How do you grip a surface that is oily and charged at once? The site on fungal sorting nexin-3 considered here was built mostly from loops, with hydrophobic side chains lying among several arginines. Nonpolar groups favor being shielded from water, while arginines need either water or a polar partner, and a binder had to accommodate both at close quarters.

Target sequence: MSGKREFKSFGSTEETMFSQHHKIPSTSEMYAEPENFLEIEVRNPKTHVPNGVDQRGMYTDYEIICRTNLPNFHKRASRVRRRYSDFEFFRKCLLKEISMLNNPRVVVPHLPGKIYLSNRFSDEVIEERRQGLNRWMQIVAGHPLLQSGSKTLIRFIEDDKFVG

Starting minibinder, 83 residues: GPDLEEIAEKVIEFIEALEENGYNKEFVRRLREAIENGDKEEIEALLEEYLPDDAGLVIDYLDFDRISEEEFDEVARLFREAQ

The structures and binding outcomes described here were all predicted by computer, and none was measured. A script chose the replacements, making each variant from the best design so far, called the working design.

## Variant 1: N24Y and L57V

The binder's N24 sat in a loop with no steady target contact, while L57, in helix 4, lay against the target's Y84, G113 and I115. For N24Y with L57V, the model expected binding to fall sharply. No reliable complex emerged, and the pair was dropped. Valine may have been too short to fill leucine's place, though the new tyrosine could also have contributed.

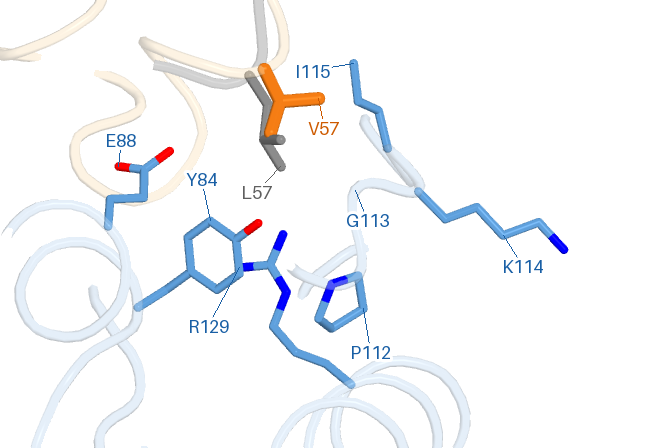
L57V near target Y84, G113 and I115, with the old side chain gray, the new one orange and target residues blue. Throughout, dashed lines are the polar contacts of just the one model drawn; only those that persist from model to model count as bonds in the text.

## Variant 2: Y23H and E44K

Binder loop residue Y23 touched the target's L117 and hydrogen-bonded to its backbone; E44, in helix 3, had no lasting partner on the target. The variant carrying Y23H and E44K was predicted to lose affinity and was set aside. Its placement was uncertain, so contacts could not show whether the smaller ring or the charge reversal mattered.

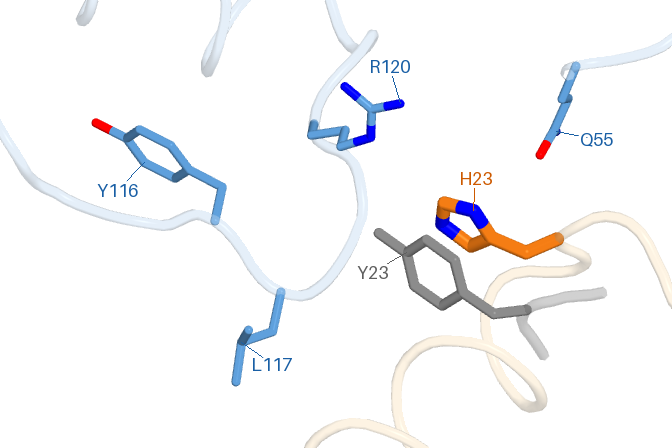
Y23H beside target Y116, L117 and R120.

## Variant 3: E49R, L51I and Y61Q

In binder helix 3, E49 formed a salt bridge with target R56 and a backbone hydrogen bond with target G57. Loop residue L51 grazed target R120, and Y61 in helix 4 leaned on target I115. Swapped into the working design, E49R, L51I and Y61Q impaired modelled binding and were discarded. There was no dependable pose, but an arginine facing R56 plausibly turned attraction into repulsion.

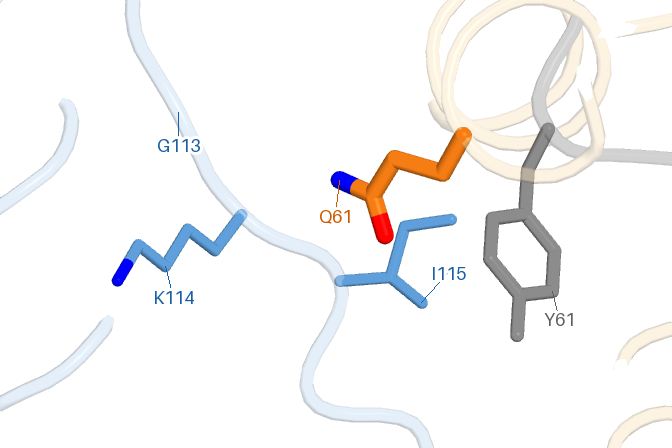
Y61Q with target G113, K114 and I115.

## Variant 4: N24Y and D54Y

N24Y returned, this time with D54Y. The binder's D54, in the loop before helix 4, formed salt bridges with target R120 and R129. As a result of these replacements, much predicted affinity was lost, and neither was kept. The model found no convincing complex. Tyrosine lacks the charge those arginines paired with, a likely cost, although N24Y was never tested alone.

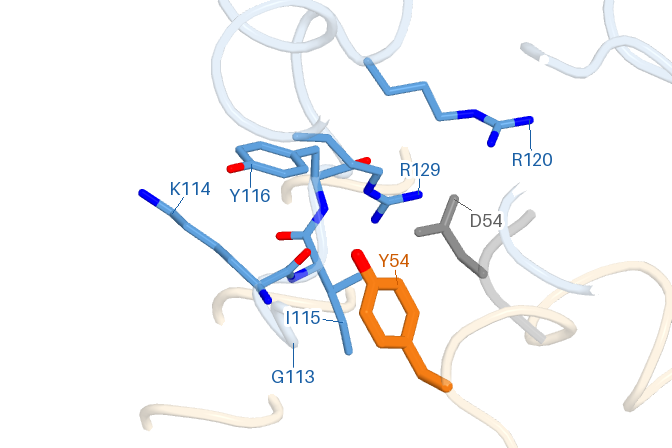
D54Y, overlaid on the earlier design's pose, near target I115, R120 and R129.

## Variant 5: Y50W and L57Y

Y50, in binder helix 3, rested against target R56 while its backbone hydrogen-bonded to target R120. L57 occupied the patch around target Y84 and I115. For Y50W with L57Y, the model expected a steep drop in binding, so the working design stood. No trustworthy pose was available to separate the two, but tyrosine may have been too bulky and polar for leucine's spot.

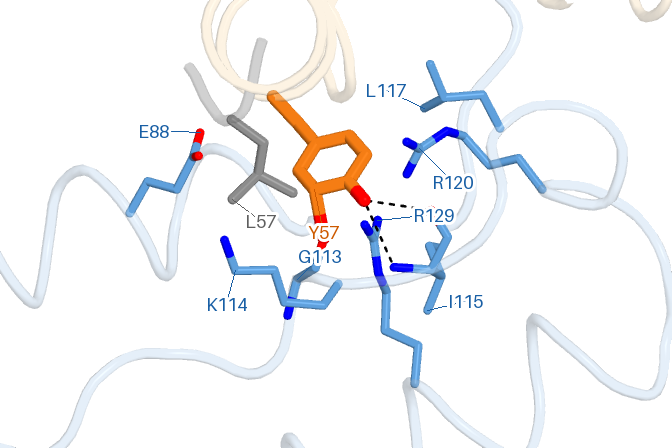
L57Y among target E88, G113, I115 and R129.

## Variant 6: N21M, Y50L and D54T

The binder's N21, in helix 1, touched target S118, while Y50 and D54 engaged the target's arginines. The variant with N21M, Y50L and D54T was predicted to lose much of its affinity and went no further. It could not be placed with confidence. Loss of the charge at position 54 was again a suspect, along with loss of the ring at 50.

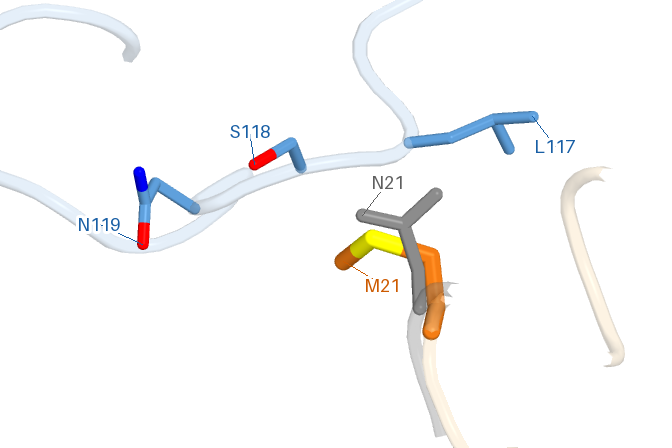
N21M, superimposed on the earlier design's pose, beside target L117, S118 and N119.

## Variant 7: Y23T, Y50D and L57F

The binder's Y23 met target L117, Y50 met target R56, and L57 met the patch around target I115. Introduced together, Y23T, Y50D and L57F severely weakened computed binding and were rejected. The bound arrangement was unresolved. Removing both tyrosine rings may have cost packing surface, and phenylalanine may have fitted poorly where leucine had been.

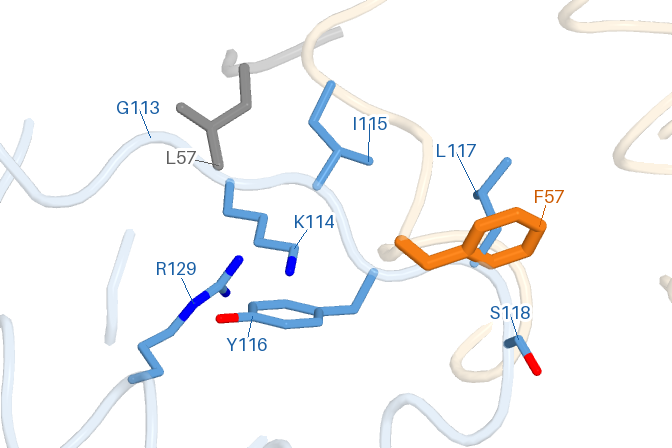
L57F, laid onto the earlier design's pose, near target G113, I115 and R129.

## Variant 8: N21S, Y23H and N24D

These replacements clustered where binder helix 1 ran into a loop. N21 touched target S118, Y23 held target L117, and N24 had no steady contact. As a result of N21S, Y23H and N24D, a great deal of predicted affinity was gained, and this became the working design.

S21 now hydrogen-bonded to target S118 and nestled against L117. H23 kept the bond to that leucine's backbone, D24 remained unengaged, and the binder's L51 settled against target R120. Smaller polar side chains may have let the target loop seat more closely. No single replacement could take the credit, and Y23H had fared differently alongside E44K.

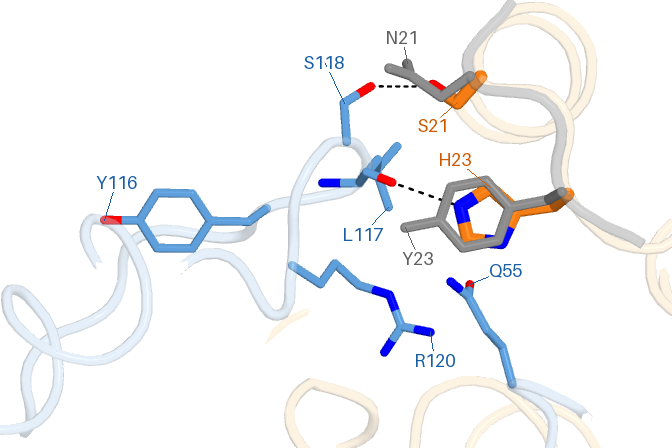
Y23H and N21S with target L117, S118 and R120.

## Variant 9: F14L, Y50R and D53Y

In the new working design, F14 of helix 1 touched target L117, and Y50 lay on target R56. Loop residue D53 contacted target Y59 and hydrogen-bonded to the backbone of target T60, while its own backbone bonded to target R129. For F14L, Y50R and D53Y, the model expected far weaker binding, and none was retained. Without a credible pose, the explanation was tentative: the variant added positive charge and removed negative charge opposite an arginine-rich surface.

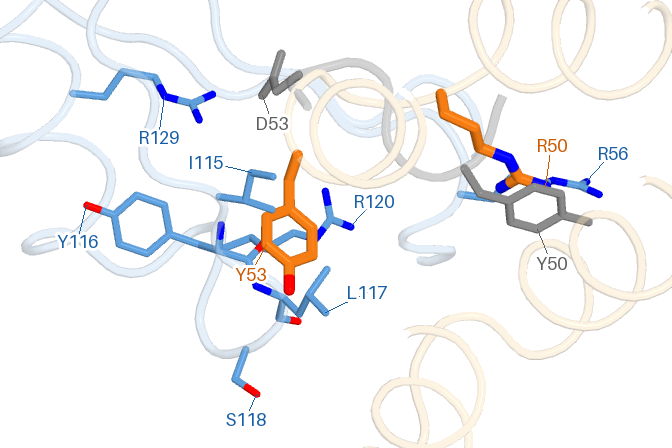
D53Y and Y50R, overlaid on the earlier design's pose, with target R56, R120 and R129.

## Variant 10: L51F, D54K and G56E

The binder's L51 pressed on target R120, D54 paired with target R129, and G56 in helix 4 just brushed target E88. With L51F, D54K and G56E, the variant was predicted to suffer a large loss of affinity and was dropped. No clear binding mode appeared. Repulsion was a reasonable guess, since lysine would face the target's R129 and glutamate its E88.

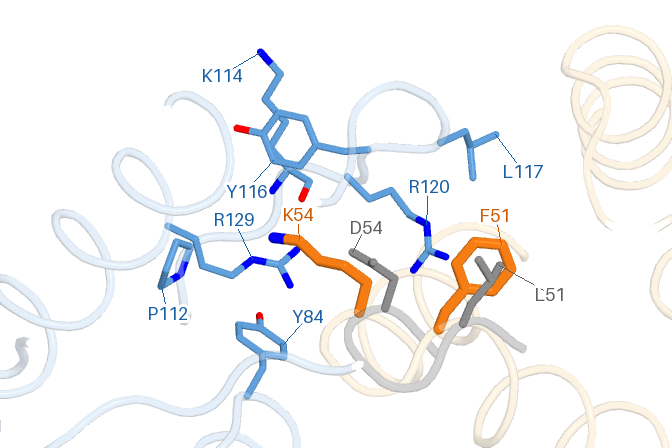
D54K and L51F, placed on the earlier design's pose, near target Y116, R120 and R129.

## Variant 11: Y50W and D60E

The binder's Y50 lay against target R56, while D60 in helix 4 made no consistent contact. Swapped into the working design, Y50W and D60E boosted predicted binding, and both were carried forward.

W50 still lay on target R56, and E60 found no steady partner, so the contacts alone did not explain the gain. Tryptophan's broader ring may have offered arginine a better cation–π surface, though D60E could have helped too. In hindsight, L57Y looked the likelier problem in variant 5.

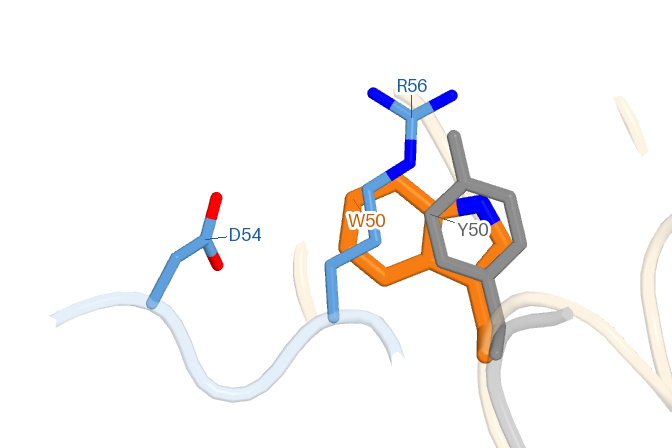
Y50W beside the target's D54 and R56.

## Variant 12: L18D, L51M and V58L

L18 in binder helix 1 touched target L117, L51 touched target R120, and V58 in helix 4 touched target I115. With L18D, L51M and V58L came a heavy loss of computed affinity, leaving the working design unchanged. The complex was too uncertain to inspect. Aspartate beside a hydrophobic leucine seemed the harshest change, because burying a charge is costly, but the milder replacements could not be cleared.

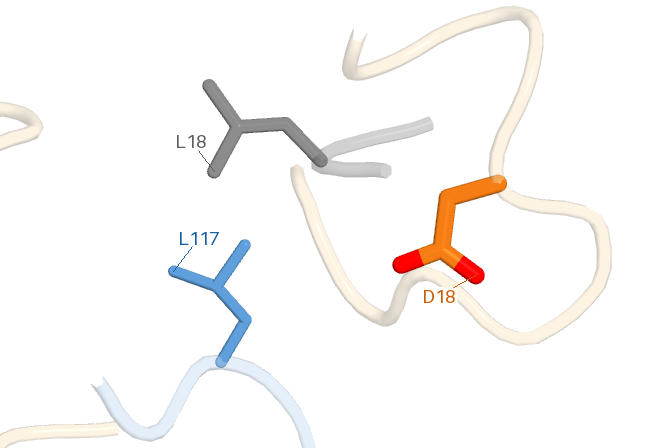
L18D, superimposed on the earlier design's pose, next to target L117.

## Variant 13: F14Q, W50F and L57I

The binder's F14 covered target L117, W50 met target R56, and L57 sat against target Y84, G113 and I115. For F14Q, W50F and L57I, the model expected binding to plunge, and the set was discarded. No firm pose resulted. Glutamine may have spoiled a nonpolar contact, while the smaller ring and isoleucine's different branching could each have loosened the fit.

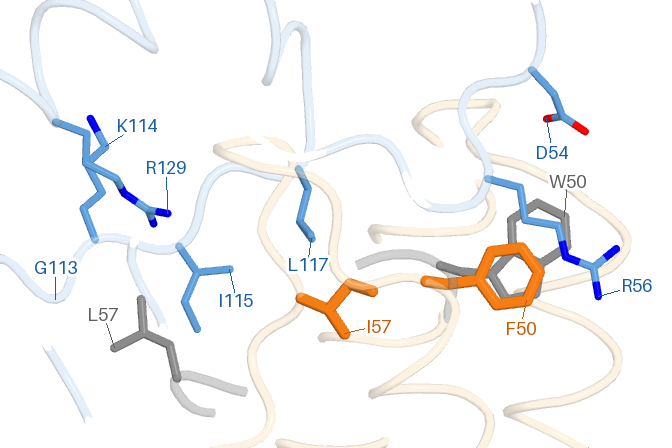
L57I and W50F, laid onto the earlier design's pose, with target R56, G113 and I115.

## Variant 14: W50F, L51K and D54Y

The binder's W50 and L51 rested on target R56 and R120, respectively. D54 paired with target R129 and by now also touched target I115. The variant combining W50F, L51K and D54Y was predicted to bind far more weakly and was not kept. Its position on the target was unclear, but adding a lysine and removing an aspartate probably suited the arginines poorly.

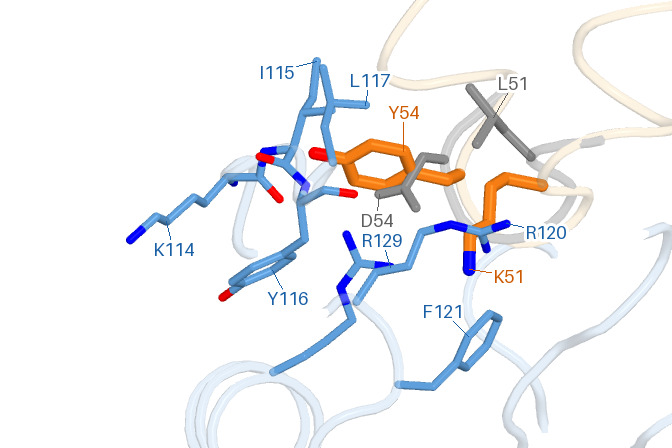
D54Y and L51K, overlaid on the earlier design's pose, near target I115, R120 and R129.

## Variant 15: H23M, D54N and L57E

The binder's H23 hydrogen-bonded to the backbone of target L117 and touched target R120. D54 paired with target R129, and L57 lay on target Y84, G113 and I115. Put into the working design, H23M, D54N and L57E greatly impaired modelled binding and were rejected.

M23 only skimmed target R120, and N54 made merely glancing contacts. The binder's S21 also lost its hydrogen bond to target S118. E57 still touched target Y84 and I115 and took over the salt bridge to R129. That bridge apparently could not make up for the lost polar contacts or for placing a charge on a nonpolar patch.

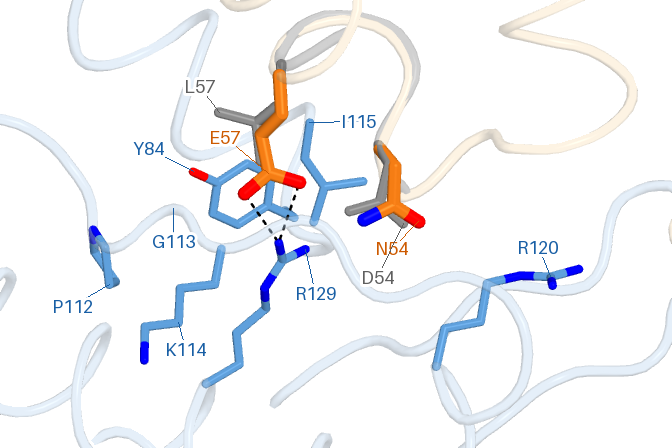
L57E and D54N among target Y84, I115, R120 and R129.

## The final design

The best design overall was variant 11, carrying N21S, Y23H, N24D, Y50W and D60E. It was predicted to bind far better than the start, with a confidently modelled interface.

Final sequence: GPDLEEIAEKVIEFIEALEESGHDKEFVRRLREAIENGDKEEIEALLEEWLPDDAGLVIEYLDFDRISEEEFDEVARLFREAQ

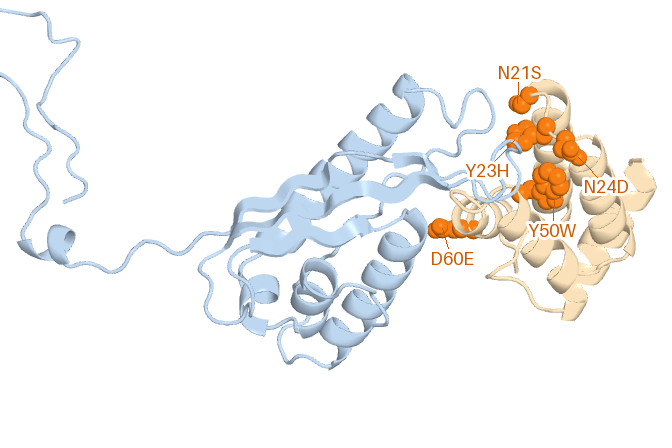
The whole final complex, with the target pale blue, the binder pale orange and side chains that differ from the start as orange spheres.

## What the target wanted

The predictions favored nonpolar cover for the target's hydrophobic loop residues: binder F14 and L18 on target L117, and binder L57, V58 and Y61 on target I115. Alongside these, they favored compact hydrogen-bonding side chains, with binder S21 reaching target S118 and H23 reaching the backbone of target L117.

Opposite the arginines, they favored acids, with binder E49, D53 and D54 paired to target R56, R83 and R129, respectively. A large aromatic at binder position 50, tryptophan in the best design, and leucine at 51 completed the packing against target R56 and R120.

The predictions argued against adding positive charge near those arginines, putting polar groups into the hydrophobic contacts, or replacing binder D54 or L57. Every variant that altered either residue was predicted to bind far worse, though always in the company of other replacements.